User: The target is a DUF3606 domain-containing protein from Pedobacter, with this sequence: MNNFPSLPNKKSIIDLTDEKAQHYWAARLGTTIEGLKSAIRACQSMEAEEVQAYIQDSARTRKLWAADRAHLFG

The starting antibody Fv, numbered sequentially along each chain, is: VH: QVQLQQSGAELVRPGTSVKMSCKAAGYTSAPNFLGWIKQRPGHGLEWIGDILVNWSDPNYNEKFKVKATLTADTSSVTAYMQLSSLTSEDSAIYYCTRSYRLLLLYWGQGTLVTVSA VL: DIVMTQSPSSLAMSVGQKVTLSCKSSQSLFDSLNQKNRLAWYQQKPGQSPKMLVYFADTRFSGVPDRFIGSGSGTDFTLTISSVQAEDLADYFCQQNLQEPFTFGAGTKLELK

Co-folded model of the target and the binder:
Amino acid sequence: MNNFPSLPNKKSIIDLTDEKAQHYWAARLGTTIEGLKSAIRACQSMEAEEVQAYIQDSARTRKLWAADRAHLFG
Amino acid sequence: QVQLQQSGAELVRPGTSVKMSCKAAGYTSAPNFLGWIKQRPGHGLEWIGDILVNWSDPNYNEKFKVKATLTADTSSVTAYMQLSSLTSEDSAIYYCTRSYRLLLLYWGQGTLVTVSA
Amino acid sequence: DIVMTQSPSSLAMSVGQKVTLSCKSSQSLFDSLNQKNRLAWYQQKPGQSPKMLVYFADTRFSGVPDRFIGSGSGTDFTLTISSVQAEDLADYFCQQNLQEPFTFGAGTKLELK
Repeated sequence: MNNFPSLPNKKSIIDLTDEKAQHYWAARLGTTIEGLKSAIRACQSMEAEEVQAYIQDSARTRKLWAADRAHLFG
Repeated sequence: QVQLQQSGAELVRPGTSVKMSCKAAGYTSAPNFLGWIKQRPGHGLEWIGDILVNWSDPNYNEKFKVKATLTADTSSVTAYMQLSSLTSEDSAIYYCTRSYRLLLLYWGQGTLVTVSA
Repeated sequence: DIVMTQSPSSLAMSVGQKVTLSCKSSQSLFDSLNQKNRLAWYQQKPGQSPKMLVYFADTRFSGVPDRFIGSGSGTDFTLTISSVQAEDLADYFCQQNLQEPFTFGAGTKLELK
């Protein structure tokens, strides 16, 4: 499934041809298949760098919100 | 060259439904993000939603979530939009678009829908 | 929703004149993730579908003549036609694609004087 140990190439194009490719790219970008599909829909992009930036920003935003809630209650 | 061919004009009665199509033709290696835009005189252009044809996975403007249903046929690279419970407010030209990176790069010729009692 | 306001609503002019069309958004269109202003301009000639002229505020789409110049950032954007040709008589729309729902301005109609 994942035969590439290296980091994603900046010019890489996401390939969703089949279920194996979907699992590979979800893992490579640090998300679930549902998270990958959501990011692709939001960006309308198959550019790995753009999709990765969107996913990383969404994860960072969730962590900041969770930290803020923990501070308020704890 | 990518071309978007939309289905023909529709004359329909209030309270009925209409389904229109948009077929992407021509060679392309890009994904098929097909969207829909409504144009009425005096009301400008409104984004209805889009669908990634490969997954039949629609995304809607909340305003149109009840009015419009977006579907697709992956093998023919065709997007469909059904409009339900038609009123005179639905009389418009409906454009199909092909987008990438949220840019509406190509537009179909439009489908005129006229809702008349 | 991000409200897009275009001015003027219509403009009459002679061939060869310089035209500046305004588009203002109710909030910033700057996409900090991609370092781009997510503002596009479309041209619609009578009886035709819209066609993209400019994207990311200032980048001309393929095949668009050099006389079409997009500029601006944040909330204030312009489309300049440096020397209007007869074929440029059309409606011009701006659109934001930063935040759903993606919204259009009401348009500017460019007419022959």

All structures and binding outcomes here come from prediction, not measurement.

What's the verdict on VH F33Y with VH S99R?

Reply: Unfavourable, with much weaker predicted binding. VH F33 in CDR-H1 rests against target I40 and Q44, and VH S99 in CDR-H3 hydrogen-bonds to Q44. The mutant has no reliable pose; an added hydroxyl and a long arginine may crowd that glutamine.

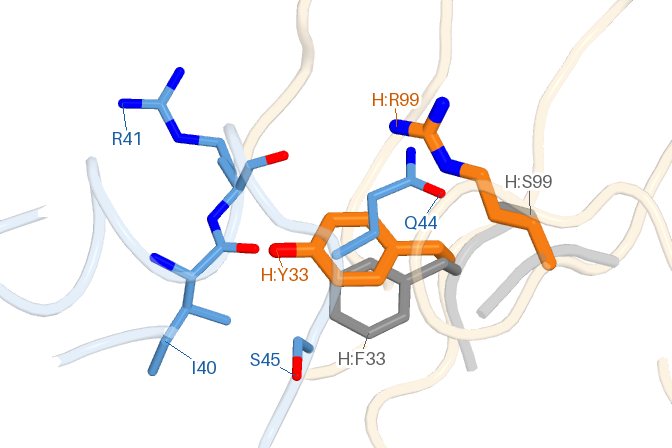
VH F33Y and S99R overlaid on the earlier pose near target I40 and Q44, with old side chains gray, new ones orange and target residues blue. Only one of the repeated predictions is pictured each time, with dashes for its possible hydrogen bonds; the discussion ignores those that don't recur across predictions.

User: True or false: VH F33W, S99F and L102M together would boost affinity.

Reply: False; predicted affinity goes down. All three original residues touch target Q44, and VH L102 also meets C43. The mutant cannot be placed confidently, but phenylalanine cannot keep serine's hydrogen bond, and the larger rings may not fit.

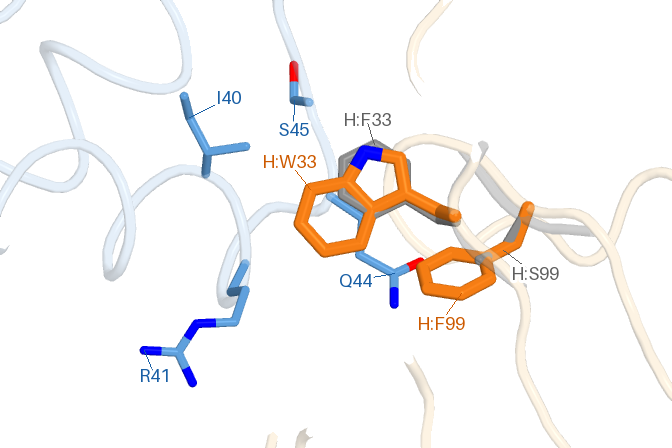
VH F33W and S99F overlaid on the earlier pose near target I40 and Q44.

User: Characterise the effect of VH R101S with VH L102I.

Reply: Unfavourable: predicted binding suffers. VH R101 makes a salt bridge with target E50 and a backbone hydrogen bond with Q44. The new pose is uncertain, but serine lacks the charge and reach for E50, and isoleucine's branching may fit C43 and Q44 less well.

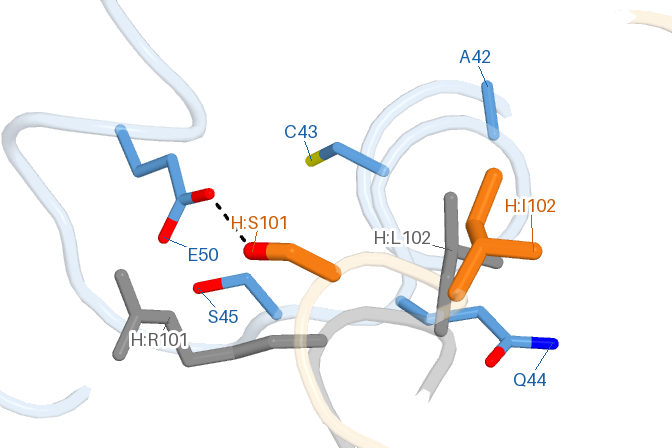
VH R101S and L102I beside target C43, Q44 and E50.

User: What's the verdict on VH S99N with VH Y100L?

Reply: Unfavourable, with weaker predicted binding. VH Y100 lies against target S45 and hydrogen-bonds to E47 and the M46 backbone. Leucine has no polar group, and asparagine may be too long to replace serine at Q44, though no dependable pose confirms either idea.

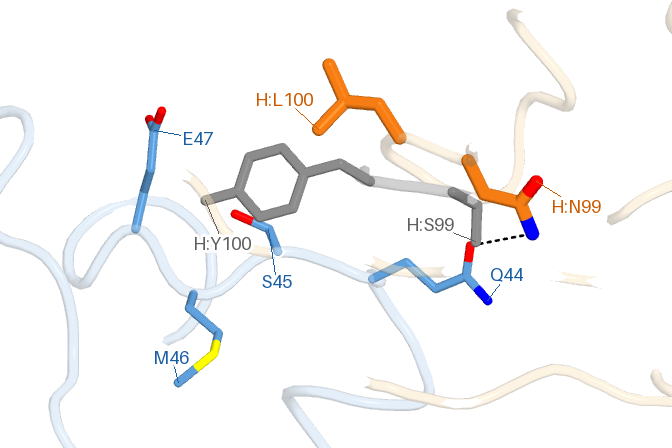
VH S99N and Y100L beside target Q44, S45, M46 and E47.

User: True or false: VH F33H with VH N59D would boost affinity.

Reply: False; predicted affinity drops sharply, and the pose is unresolved. VH N59 in CDR-H2 only grazes target R41, so aspartate offers a complementary charge there. Histidine, however, is more polar than phenylalanine and may suit target I40 poorly.

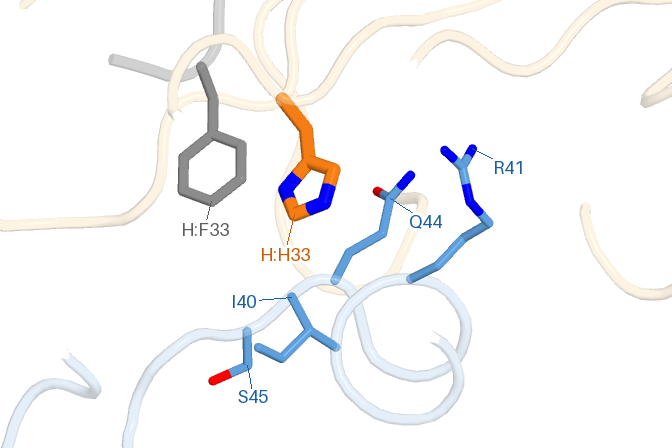
VH F33H beside target I40, R41 and Q44.

User: Characterise the effect of VH L102T with VL L33Y.

Reply: Unfavourable: modelled binding suffers. Threonine offers less nonpolar surface to target C43 and Q44, while tyrosine enlarges a CDR-L1 residue that leans on target D57. Without a trustworthy pose, the cause stays open.

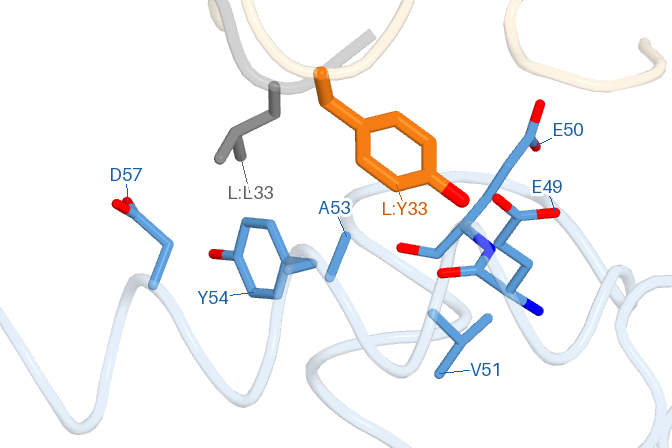
VL L33Y overlaid on the earlier pose near target A53, Y54 and D57.

User: What's the verdict on VH P31I, VH R101K and VL L33F?

Reply: Neutral. Predicted binding is about the same, so the starting Fv remains the best design so far. VH I31 touches target M46 as proline did, and lysine preserves the E50 salt bridge and Q44 backbone bond. VL F33 extends from target D57 to A53 and Y54, without a net benefit.

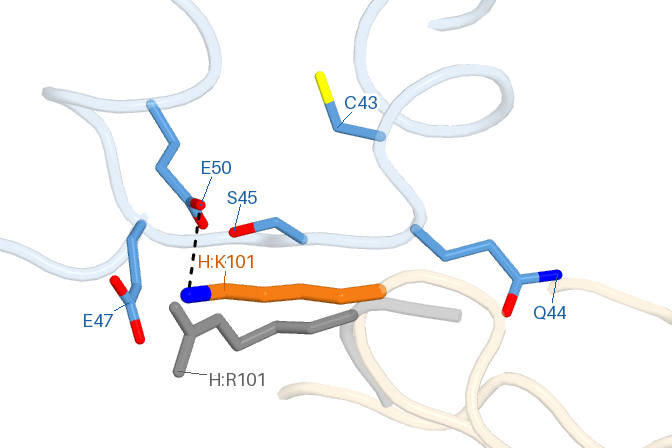
VH R101K beside target Q44, E47 and E50.

User: True or false: VH Y100R with VH R101Q would boost affinity.

Reply: False; computed affinity goes down, with no convincing pose. The ring against target S45 disappears, and glutamine cannot form a salt bridge with E50. Moving the positive charge one position along apparently does not compensate.

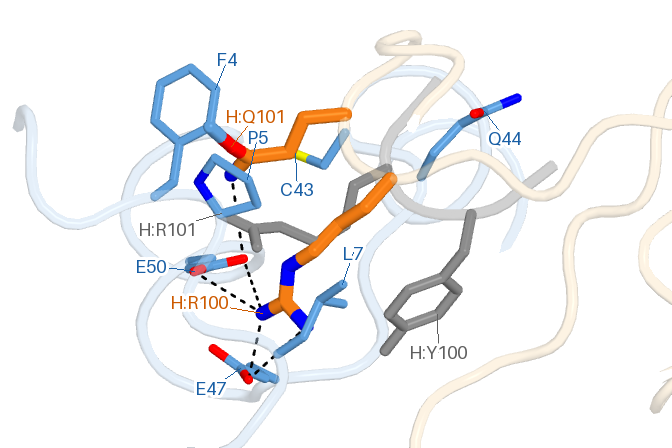
VH Y100R and R101Q near target Q44, E47 and E50.

User: Characterise the effect of VH P31F, VL L33V and VL L98Y.

Reply: Favourable: predicted binding improves, and this mutant becomes the best design so far. VH F31 in CDR-H1 reaches target L16 as well as M46, a good nonpolar match. VL V33 adds target A53 to D57, while VL Y98 in CDR-L3, like the leucine, makes no lasting contact. Target R41 gains a salt bridge with VH D50, packing from VH L52 and a backbone hydrogen bond with VH D57. No single substitution can take the credit.

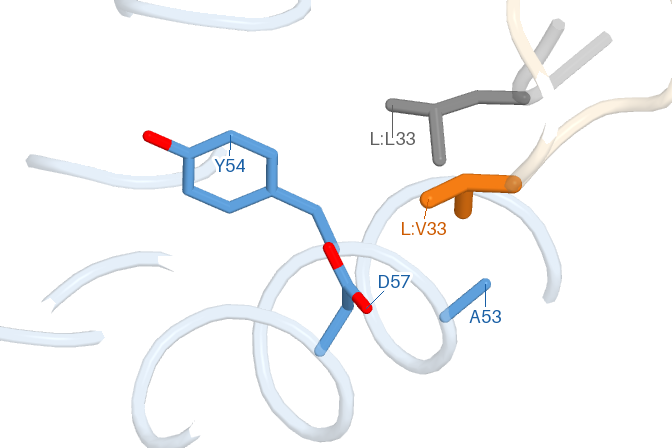
VL L33V beside target A53, Y54 and D57.

User: What's the verdict on VH F33P with VH I51S?

Reply: Unfavourable, with far weaker predicted binding and no credible pose. Proline removes the ring against target Q44 and constrains the backbone. VH I51 hardly reaches target R41, so any cost of serine may lie in poorer support for CDR-H2.

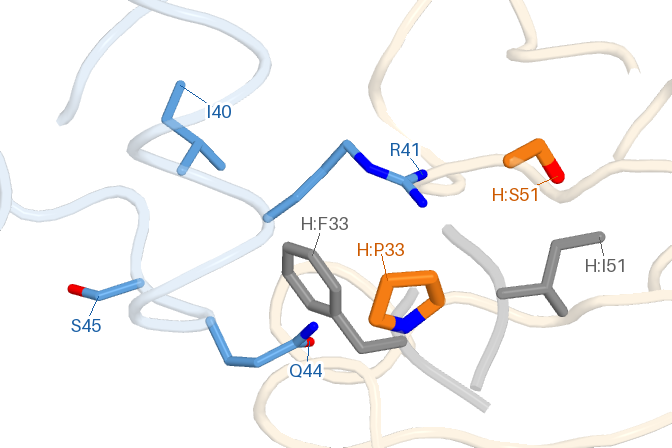
VH F33P and I51S near target I40, R41 and Q44.

User: True or false: VH F31N with VH L52F would boost affinity.

Reply: False; predicted affinity goes down. VH N31 keeps target M46 but loses L16, and VH F52 meets M46 instead of R41. The binder shifts, and R41 loses its salt bridge with VH D50 and backbone bond with VH D57, which plausibly contributes.

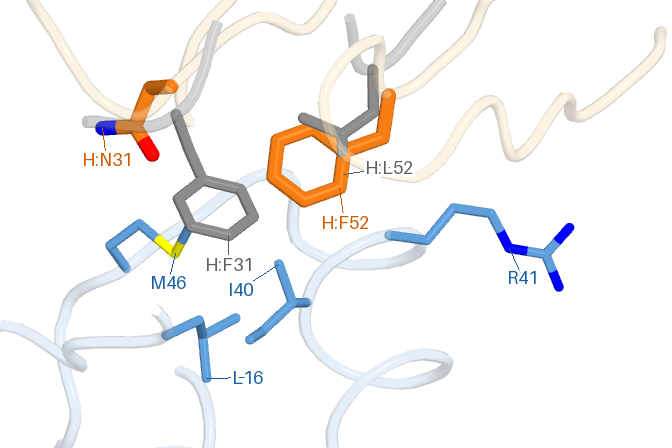
VH F31N and L52F beside target L16, R41 and M46.

User: Characterise the effect of VH F31Y with VH S99F.

Reply: Unfavourable: predicted binding suffers badly. Tyrosine brings a hydroxyl toward nonpolar target L16 and M46, and phenylalanine again replaces the serine bonded to Q44. The placement is too uncertain to separate these effects.

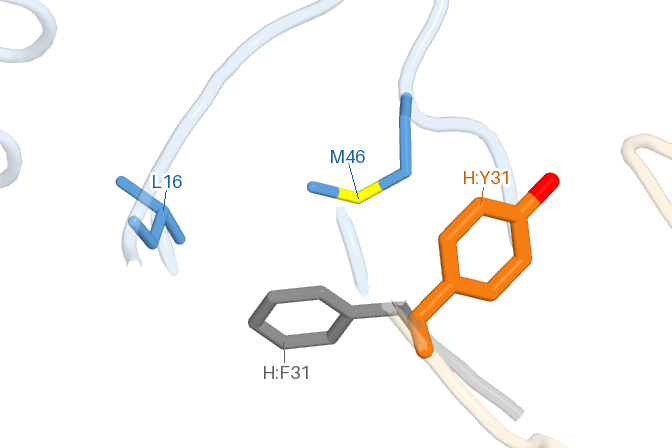
VH F31Y overlaid on the earlier pose near target L16 and M46.

User: What's the verdict on VH F31P with VH R101K?

Reply: Unfavourable, with much weaker predicted binding. Proline retains target M46 but gives up L16. Lysine keeps the E50 salt bridge and adds one with E47, yet approaches the like-charged target K11. The pose moves, undoing the gains from VH D50, L52 and D57 at R41. This lysine appeared in a neutral mutant, so context seems to matter.

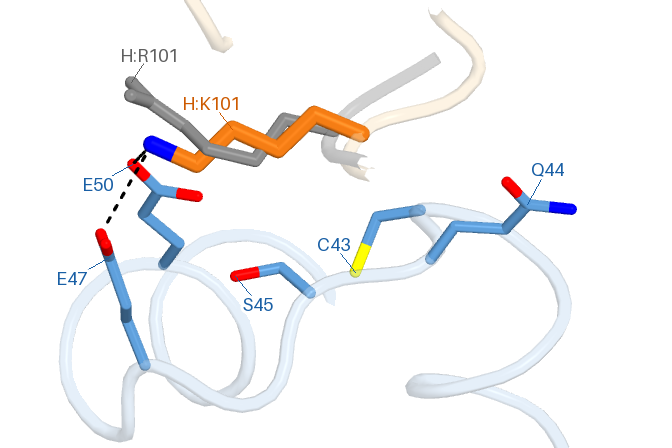
VH R101K beside target Q44, E47 and E50.

User: True or false: VH L52Q with VH D57E would boost affinity.

Reply: False; modelled affinity falls steeply. VH Q52 loses leucine's contact with target R41. VH E57 keeps the salt bridge to R41 but not the packing or backbone bond, and VH D50 loses its bridge too. This arginine seems to need a close fit as well as opposite charge.

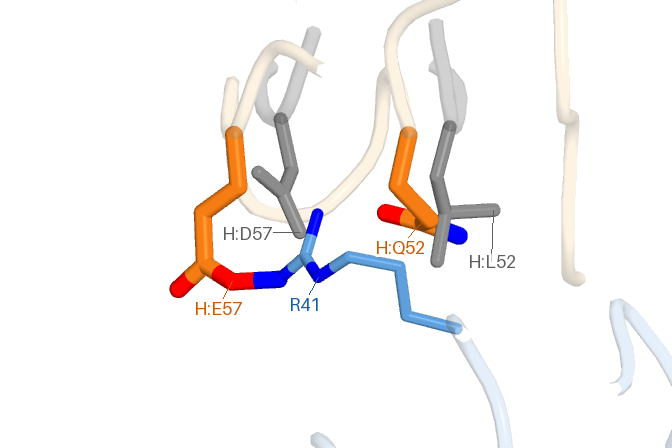
VH L52Q and D57E beside target R41.

User: Characterise the effect of VH L52W with VH W55F.

Reply: Favourable: predicted binding improves, making this the best design so far. In CDR-H2, VH L52 touches only target R41, whereas tryptophan spans L16, K37, I40 and R41. Its broad ring suits the nonpolar residues and the hydrocarbon stems of the charged ones. VH F55 keeps L16 and K37, and being smaller may make room. The pose adjusts, and VH F33 regains target I40.

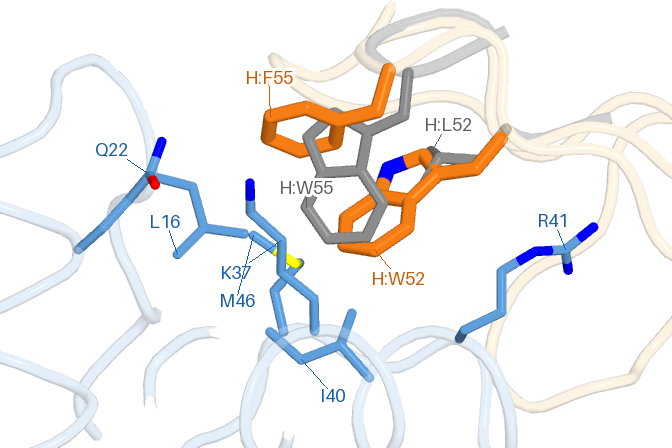
VH L52W and W55F beside target L16, K37, I40 and R41.

User: What's the verdict on VH Y100W, VL V33G and VL R38N?

Reply: Unfavourable, with far weaker predicted binding. VH W100 meets target P5 and L7, giving up S45 and the E47 hydrogen bond. VL G33 loses target A53 and only brushes D57, and VL N38 loses a marginal contact with E50. VL D31 also nears target D57, a likely repulsion. New contacts between VH Y106 and target N3 do not make up the difference.

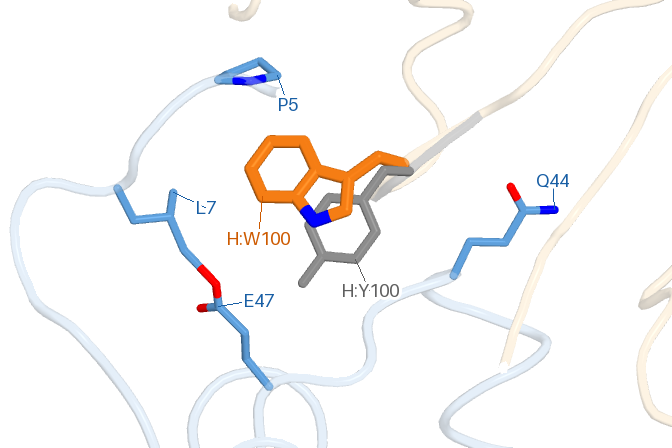
VH Y100W near target P5, L7 and E47, with the old binder overlaid on the new pose.

User: True or false: VH W52N with VH R101S would boost affinity.

Reply: False; predicted affinity plunges, and no pose is well supported. Asparagine is probably too small and polar to cover target L16, K37, I40 and R41, and serine again removes the charge paired with E50.

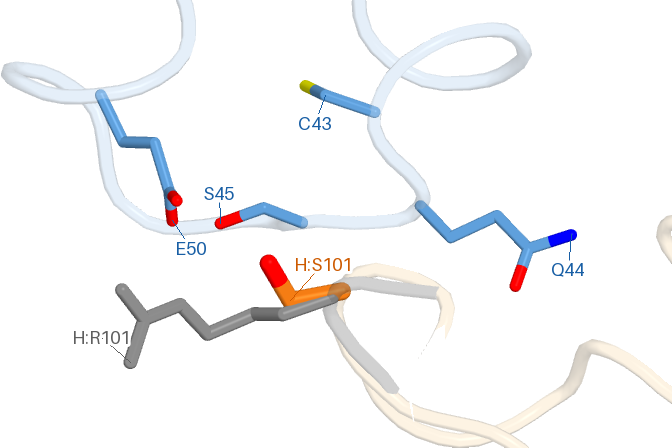
VH R101S overlaid on the earlier pose near target Q44, S45 and E50.

User: Characterise the effect of VH N59V with VL E100L.

Reply: Favourable: predicted binding improves, and both substitutions are kept. VH V59 settles against target R41, which asparagine only skimmed. VL E100 in CDR-L3 has no stable contact, but leucine nestles against target L64, W65 and A66, with a backbone hydrogen bond to K63. That nonpolar patch plausibly prefers leucine to a charge. Salt bridges also form from VH D57 to target R69 and VH K65 to target D68, though VH F33 leaves I40. The substitutions' separate shares are unknown.

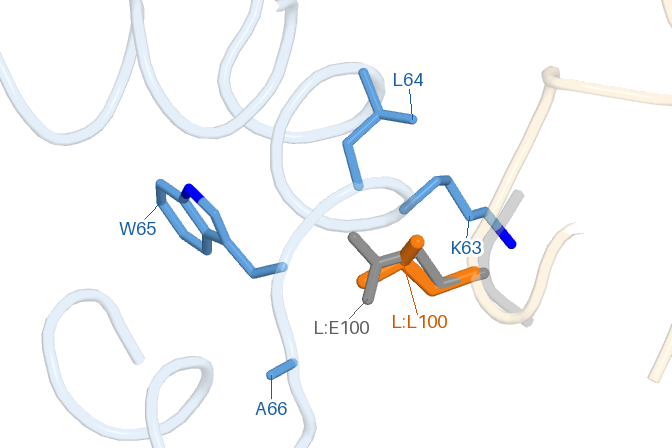
VL E100L beside target K63, L64, W65 and A66, with the old binder overlaid on the new pose.

User: Which design is best overall?

Reply: That last mutant, which has a confidently modelled interface and is predicted to bind far better than the start. It carries VH P31F, L52W, W55F and N59V, plus VL L33V, L98Y and E100L.

Its sequence is: VH: QVQLQQSGAELVRPGTSVKMSCKAAGYTSAFNFLGWIKQRPGHGLEWIGDIWVNFSDPVYNEKFKVKATLTADTSSVTAYMQLSSLTSEDSAIYYCTRSYRLLLLYWGQGTLVTVSA VL: DIVMTQSPSSLAMSVGQKVTLSCKSSQSLFDSVNQKNRLAWYQQKPGQSPKMLVYFADTRFSGVPDRFIGSGSGTDFTLTISSVQAEDLADYFCQQNYQLPFTFGAGTKLELK

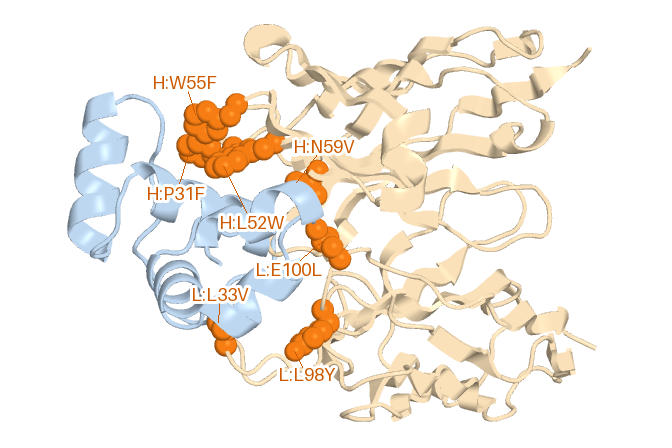
The final complex, with the target pale blue, the binder pale orange and side chains that differ from the start as orange spheres.

User: What does this target want from a binder?

Reply: The predictions favour a close fit around target R41 and Q44. R41 takes aspartates at VH 50 and 57, with tryptophan at VH 52 and valine at VH 59 alongside. Q44 is held by phenylalanine at VH 33, a small hydrogen-bonding serine at VH 99 and leucine at VH 102. Tyrosine at VH 100 suits target S45 and M46, and a long positive side chain at VH 101, preferably arginine, pairs with E50.

Around that core, they favour nonpolar coverage: phenylalanine at VH 31 for target M46, the rings at VH 52 and 55 for L16 and K37, valine at VL 33 for A53 and Y54, and leucine at VL 100 for L64 through A66.

They disfavour replacing VH F33 or Y100, enlarging VH S99, removing the charge at VH 101, putting polar residues at VH 52 and loosening the hold on R41. Because every mutant combines substitutions, these preferences are inferences about each position.